Minibinder design against the abasic site processing protein

The target was the abasic site processing protein of Planctomycetes bacterium Poly30.

Target sequence: MCGRYALTVEPDVLTALFALKALTEYDRRYNLAPSQEAPVIVRDGASEEHVARTMRWGLVPSWSKDSKIAYKTINARSETAAVKPSFRSAFKRRRCLVPASWFYEWKRDGKEKIPYRIRRVDGDPLAFAGLWEEWNGSGTEAARTTFTILTTSASDDLADLHDRMPCIVERPDFDRWLTPEIEDEEATARLLGPAPAGTLVTDRVSTRVNNVRNEGPELLTPDTMF

Starting binder sequence: HHHHHDDDDDEEDFDILDELFMEAVKELKAAYKEFKASGGGKNPEEVFKKFDKIYEKGYKKAKKKIKSKDLLKRFKEELQEYVKEMKELVAQ

Co-folded model of the target and the binder:
Amino acid sequence: MCGRYALTVEPDVLTALFALKALTEYDRRYNLAPSQEAPVIVRDGASEEHVARTMRWGLVPSWSKDSKIAYKTINARSETAAVKPSFRSAFKRRRCLVPASWFYEWKRDGKEKIPYRIRRVDGDPLAFAGLWEEWNGSGTEAARTTFTILTTSASDDLADLHDRMPCIVERPDFDRWLTPEIEDEEATARLLGPAPAGTLVTDRVSTRVNNVRNEGPELLTPDTMF
Amino acid sequence: HHHHHDDDDDEEDFDILDELFMEAVKELKAAYKEFKASGGGKNPEEVFKKFDKIYEKGYKKAKKKIKSKDLLKRFKEELQEYVKEMKELVAQ
Repeated sequence: MCGRYALTVEPDVLTALFALKALTEYDRRYNLAPSQEAPVIVRDGASEEHVARTMRWGLVPSWSKDSKIAYKTINARSETAAVKPSFRSAFKRRRCLVPASWFYEWKRDGKEKIPYRIRRVDGDPLAFAGLWEEWNGSGTEAARTTFTILTTSASDDLADLHDRMPCIVERPDFDRWLTPEIEDEEATARLLGPAPAGTLVTDRVSTRVNNVRNEGPELLTPDTMF
Repeated sequence: HHHHHDDDDDEEDFDILDELFMEAVKELKAAYKEFKASGGGKNPEEVFKKFDKIYEKGYKKAKKKIKSKDLLKRFKEELQEYVKEMKELVAQ
């Protein structure tokens, strides 16, 4: 499960990377967690340009009576998302890219969970394949726009950490991913495979990242005893 | 997984919905592959009837297992839409 990430790069870096029409402002975050809001990139249907939108992590299907399913829908397995009722419509019609500076995973070591950040070797930001949905709310909850991150099998770069990873879309494929074709399942599946070996590197980080309320660059420094 | 003020039936029903939908989709795709392998285009009505039987079978299972009326309605609507899409592929 890919359940934590960071977005710390400057807005003008994202604007250039995703060819956004305007400069996008957002808070720099070291510890984005489920249920929190984050910027995502979509293709605007009218202008056909890439735009940034703020969405809540944890996709709520438009037909859901409440938001409780959101904790099950922070990820969607790319192998089945096209046919699962919670994701099928979004897979066909509402794709996004989720920018990230890195993501976190925990290596189990006996009873301990040891946190690592996973980042690109070249230092560039990541772009996760995502899906999004508009939910009209309920009697007790306001309407909201929500997203999920697609996952795939982990590459060898993560072999000792976890068996899943976010689907990472490379820059030449951004527009193709954001512009889905209903009948081209094989081409889509090739975009959603594990990143090639050598793409990612891992670093041990502070266990303070375990508390979702902790923020800041101090999270990146391993604890003294590690 | 924890209980909510809603009972466990909603969480169980989501899992059942996914399982039964995936099962029906697998059968629909198999029927389509058989249609294409058999030379296809002369008898689309037979494969349409086969799709409808697969839909009815899946919906019948869902009615027995899914307790939430709202989720059962969603299962029905999503599977009907999928069958419509499969029929459109046949008609191409």

All structures and outcomes here reflect a computational view of the interface, not laboratory measurements.

Round 1 put proline in place of the binder's Glu78, and association with the target was predicted to be strongly disfavored relative to the parent, the best design so far. Glu78, in helix 3, had formed a salt bridge with the target's Arg88, and the variant could not be placed reliably. Proline removes the charge and disrupts helical hydrogen bonding, so either effect may have mattered.

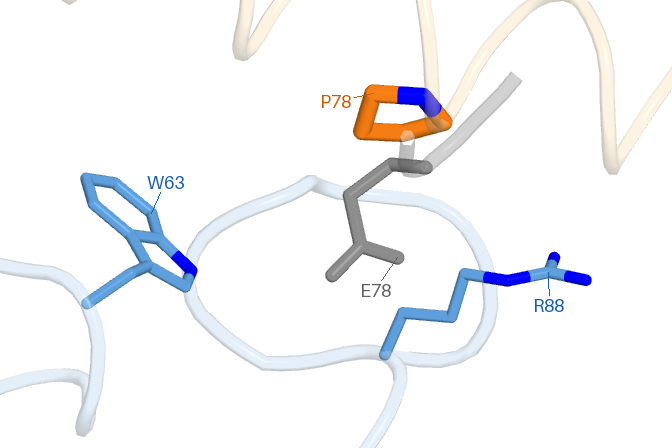
Proline in place of binder Glu78 near target Trp63 and Arg88, with the old side chain gray, the new one orange and target residues blue. In every panel, a dashed line is a polar contact in that particular model; the text goes by what most predictions agree on, which may be fewer bonds.

Round 2 tried arginine in place of Gln92, and predicted binding was essentially unchanged. Neither side chain made lasting contact with the target from the binder's C-terminal end, and the parent was kept.

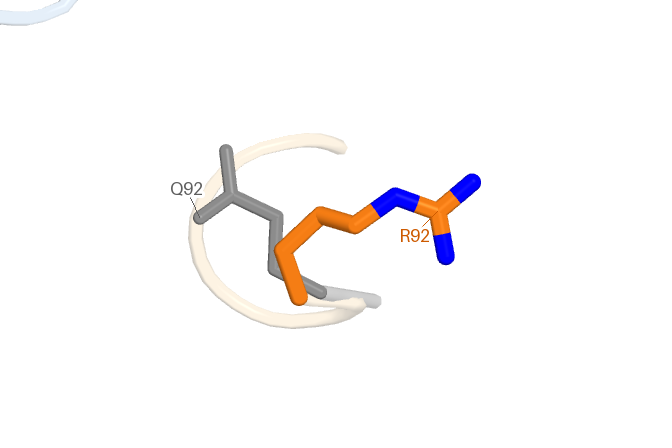
Arginine in place of binder Gln92, with no target residue near enough to draw.

In round 3, leucine in place of His1 left an about equally good binder in the model. The binder's N-terminus likewise had no consistent partner on the target, before or after, so His1 stayed.

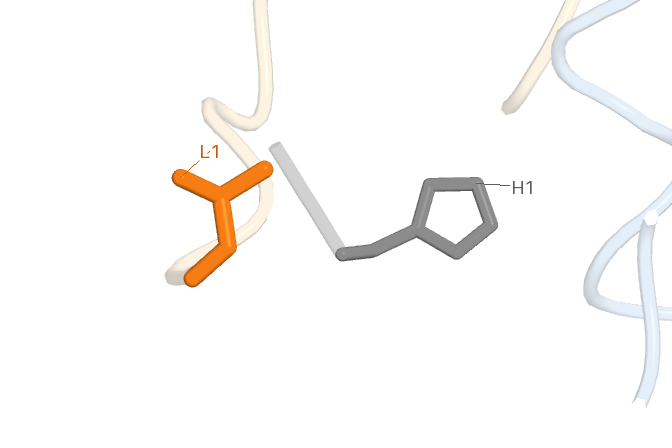
Leucine in place of binder His1, with the old binder overlaid on the new pose and no target residue nearby.

Swapped into the parent in round 4, glutamate in place of Asp10 and arginine in place of Gln92 did not alter predicted binding. The longer acid in helix 1 only grazed the target's Lys65, while Arg92 again found no partner. Neither mutation was retained.

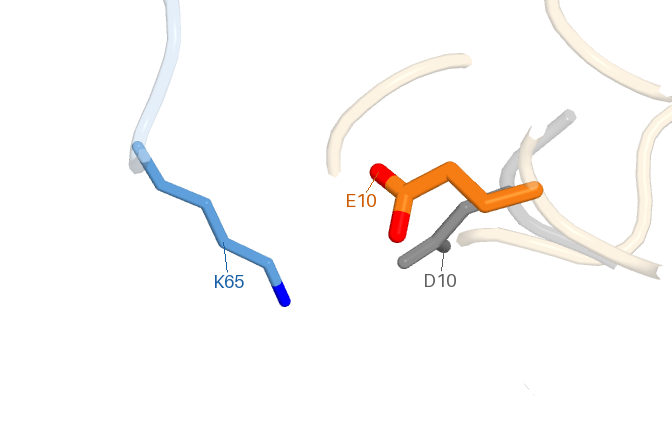
Glutamate in place of binder Asp10, beside target Lys65.

For the round 5 binder, carrying leucine in place of Val25, predicted association was heavily disfavored. Val25, in helix 1, had rested against the target's Val83, and the variant had no dependable bound arrangement. Since both side chains are hydrophobic, the likely problem was too little room for the larger leucine.

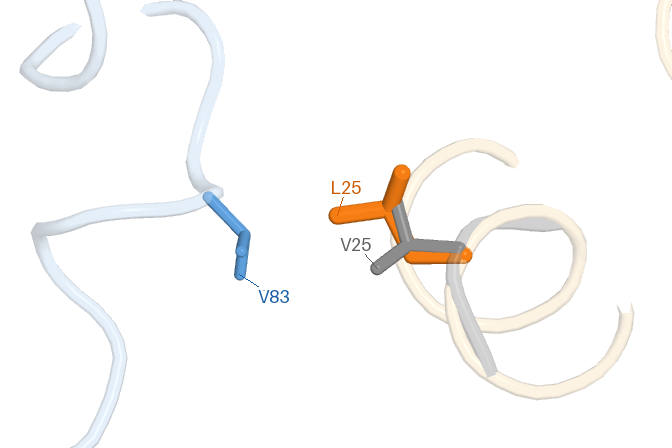
Leucine in place of binder Val25, overlaid on the parent's pose near target Val83.

After round 6 put alanine in place of Asp70, computed binding appeared unchanged. This helix 3 residue lost its packing and salt bridge with the target's Lys65, and the binder's Asp7 came near the like-charged target Asp66. The bridge apparently contributed little, as is common for ion pairs exposed to water. The parent stood.

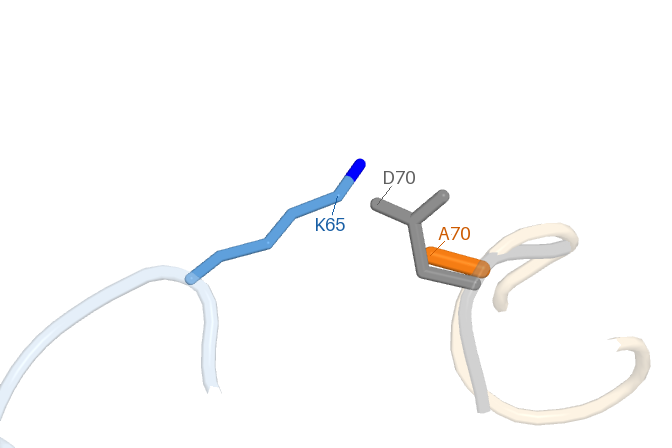
Alanine in place of binder Asp70, beside target Lys65.

Round 7 combined glutamate in place of Asp10, tyrosine in place of Phe14 and valine in place of Met22, leaving a stronger predicted binder. Tyr14 preserved the aromatic packing against the target's Trp63 and Ile69. Val22 kept the contact with target Lys84 but gave up those with Thr80 and Val83. Glu10 sat near the target's Asp66, another acid, and the binder's Phe21 lost touch with target Arg88. These contacts did not explain the gain, and no single mutation could be credited. All three entered the parent.

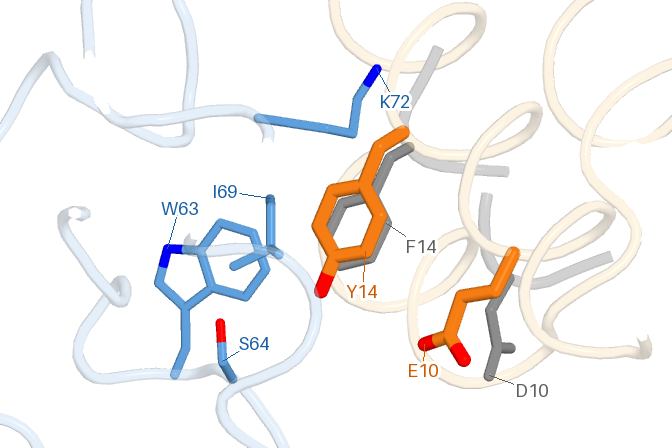
Tyrosine in place of binder Phe14 and glutamate in place of Asp10, with target Trp63, Ser64, Ile69 and Lys72.

Introduced in round 8, aspartate in place of Glu11 made no real difference to modelled binding. The shorter acid still hydrogen-bonded to and lay against the target's Tyr71, but no longer reached Lys72, suggesting that this extra packing was dispensable. Glu11 stayed.

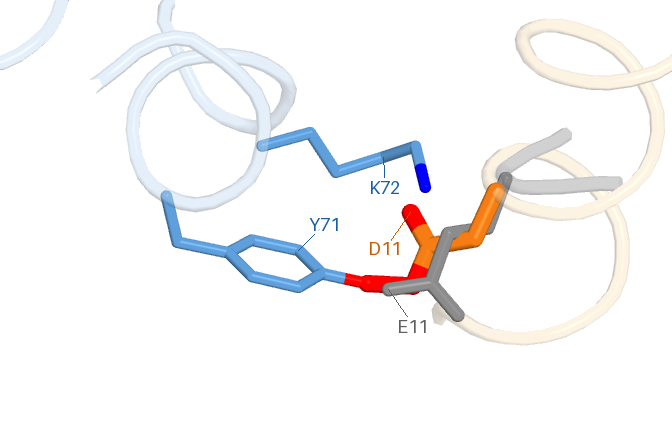
Aspartate in place of binder Glu11, with target Tyr71 and Lys72.

With methionine in place of Phe21 and histidine in place of Arg74 in round 9, predicted association was on par with the parent. Met21 held on to the target's Pro85 but not Val83, and His74 lay against target Trp63 as the arginine had. The binder's Glu11 also slipped away from target Lys72. The mutations could have been individually neutral or offsetting, and the pair was set aside.

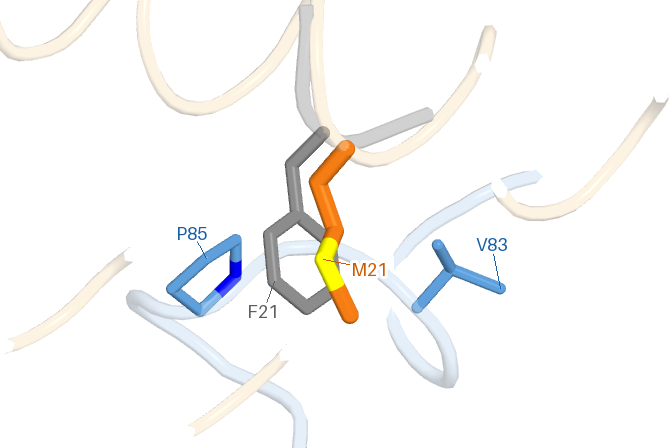
Methionine in place of binder Phe21, with target Val83 and Pro85.

Round 10 used alanine in place of Val25 and lysine in place of Leu89, and binding tentatively improved in the prediction. Ala25 still touched the target's Val83, while position 89 in helix 3 stayed off the interface. The binder's Phe21 regained target Arg88, and Glu10 was no longer close to target Asp66. Taken with the leucine result, this suggested that a small residue at 25 let helix 1 settle more comfortably, although Lys89 may have contributed. Both were carried forward.

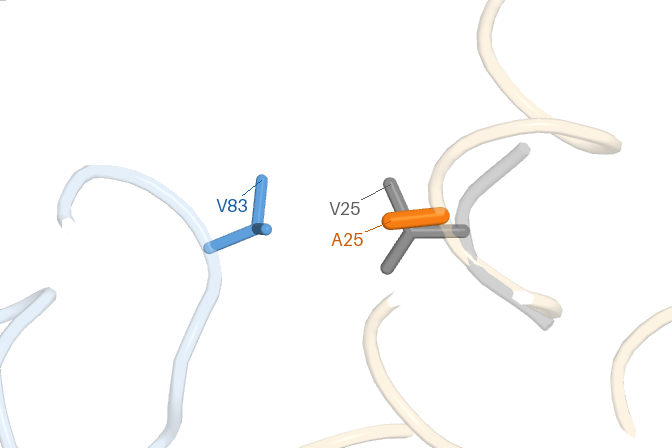
Alanine in place of binder Val25, beside target Val83.

In round 11, threonine in place of Val22, leucine in place of Asp70 and isoleucine in place of Glu85 left a far weaker binder by prediction. No trustworthy complex emerged. In the parent, Val22 had nestled against the target's Thr80 and Lys84, Asp70 had paired with target Lys65, and Glu85 with target Arg88 and Lys92. The variant made a nonpolar contact more polar and removed two acids facing basic residues. Alanine had been tolerated at 70, so losing that charge alone seemed an unlikely cause, but the mutations could not be separated.

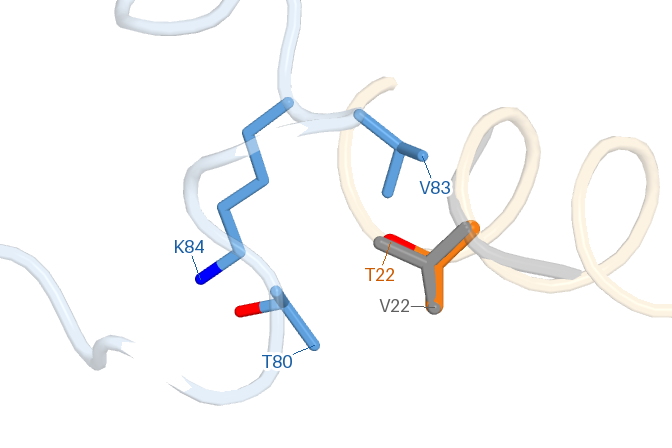
Threonine in place of binder Val22, overlaid on the parent's pose with target Thr80, Val83 and Lys84.

Swapped in alone in round 12, methionine in place of Phe21 boosted predicted binding and joined the parent. The ring had touched the target's Val83, Pro85 and Arg88. Methionine kept only Pro85, but the binder's Glu78 now also packed against that proline. A slimmer, flexible side chain may have let both helices fit better around this target loop. The lack of a gain in round 9 could have reflected either His74 or the earlier parent, which still had Val25 and Leu89.

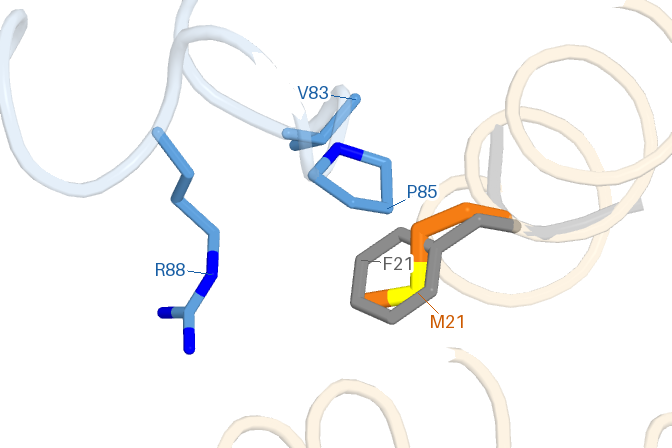
Methionine in place of binder Phe21, with target Val83, Pro85 and Arg88.

For the round 13 binder, with glutamine in place of Asp18, predicted association was favored over the parent. Aspartate had simply leaned on the target's Lys84. Glutamine kept that contact and hydrogen-bonded to both the backbone and side chain of target Ser86. The binder's Tyr14 also gained a hydrogen bond to Ser86, and its Leu17 reached target Trp63. The longer, neutral amide, able to donate as well as accept hydrogen bonds, probably suited this loop better than a short acid. Gln18 was adopted.

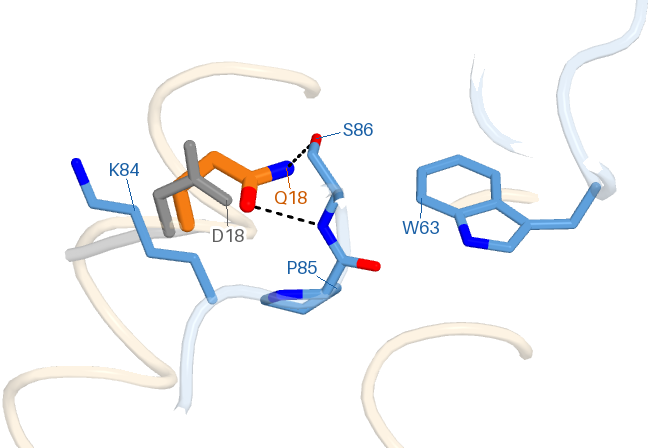
Glutamine in place of binder Asp18, with target Trp63, Lys84, Pro85 and Ser86.

Following methionine in place of Leu17 in round 14, modelled binding looked unchanged. Both side chains lay against the target's Trp63 and Pro85, so similarly sized hydrophobic residues seemed interchangeable here. Leu17 remained.

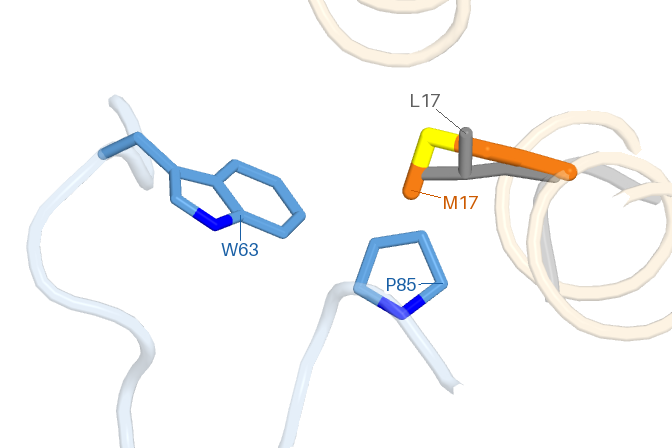
Methionine in place of binder Leu17, with target Trp63 and Pro85.

In round 15, arginine in place of Met86 left a binder predicted to be about as good as the parent. Methionine in helix 3 had no regular target partner, and arginine merely brushed the target's Glu185. The opposite charges formed no salt bridge, and the mutation was not kept.

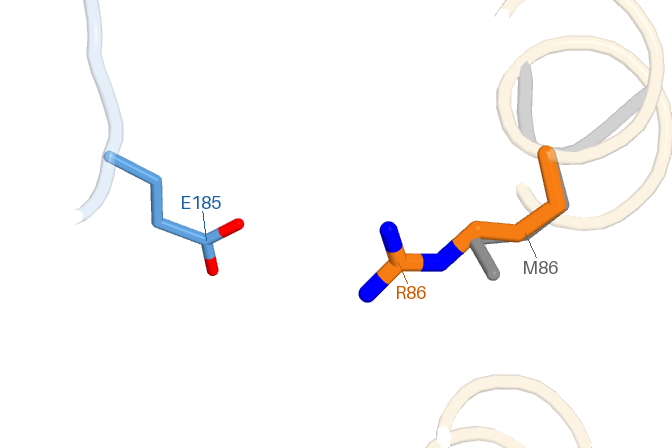
Arginine in place of binder Met86, near target Glu185.

Swapped in together in round 16, phenylalanine in place of Leu17, valine in place of Gln18 and tyrosine in place of Met21 severely impaired predicted binding. The variant had no well-defined position on the target. Valine could not reproduce Gln18's hydrogen bonds to target Ser86, and two new rings may have crowded target Pro85, which both Leu17 and Met21 had touched. Earlier parents had accommodated phenylalanine at 21 and lacked those hydrogen bonds, so the combination may have mattered more than any one mutation.

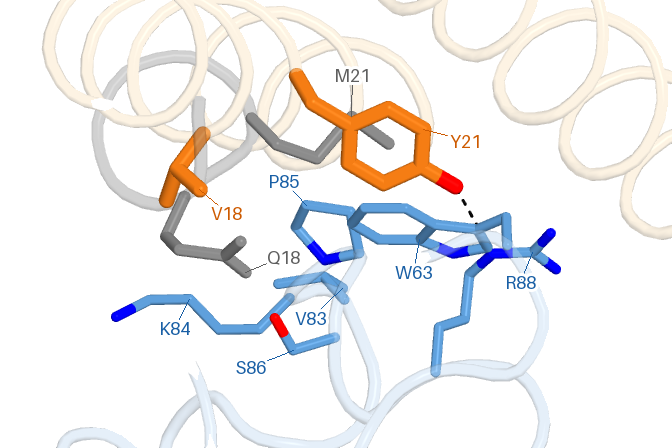
Valine in place of binder Gln18 and tyrosine in place of Met21, with target Trp63, Val83, Lys84, Pro85, Ser86 and Arg88.

With isoleucine in place of Asp9, isoleucine in place of Leu71 and arginine in place of Gln92 in round 17, predicted association was level with the parent. Positions 9 and 92 had no stable target contacts either way. Ile71 in helix 3 lost leucine's contact with the target's Trp63, which suggested that contact was secondary. None was kept.

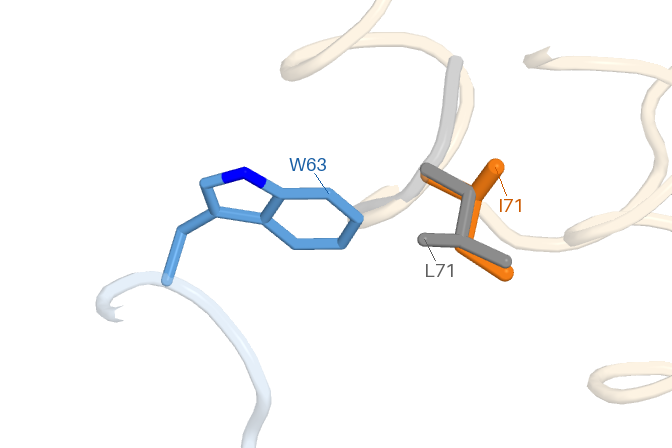
Isoleucine in place of binder Leu71, near target Trp63.

The best design was the one from round 13, carrying Glu10, Tyr14, Gln18, Met21, Val22, Ala25 and Lys89. It had a confidently modelled interface and was predicted to bind far better than the starting binder.

Final binder sequence: HHHHHDDDDEEEDYDILQELMVEAAKELKAAYKEFKASGGGKNPEEVFKKFDKIYEKGYKKAKKKIKSKDLLKRFKEELQEYVKEMKEKVAQ

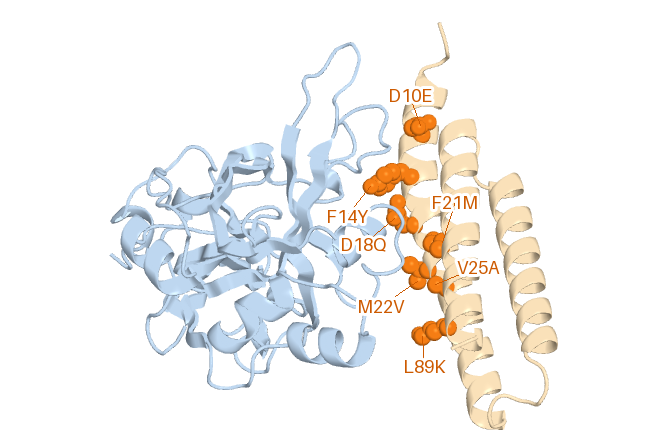
The final complex, with the target pale blue, the binder pale orange and side chains that differ from the start as orange spheres.

The predictions favored a close fit of helix 1 along the target's loops. That meant an aromatic binder residue at 14 against target Trp63 and Ile69, leucine or methionine at 17 against Trp63 and Pro85, glutamine at 18 for Ser86, and flexible methionine at 21 over Pro85. Compact residues suited positions 22 and 25, facing target Thr80, Lys84 and Val83, although valine and alanine there were each adopted alongside other mutations.

Around this center, the favored design kept complementary polar groups: binder Glu11 with target Tyr71, Asp15 with Lys72, Lys29 with Glu185, Glu78 with Arg88, and Glu85 with Arg88 and Lys92. The binder's termini and positions 70, 71 and 86 appeared more forgiving. The predictions argued against proline at 78, extra bulk at 25, rings at 17 and 21 combined with valine at 18, and hydrophobic replacements at 70 and 85 combined with threonine at 22.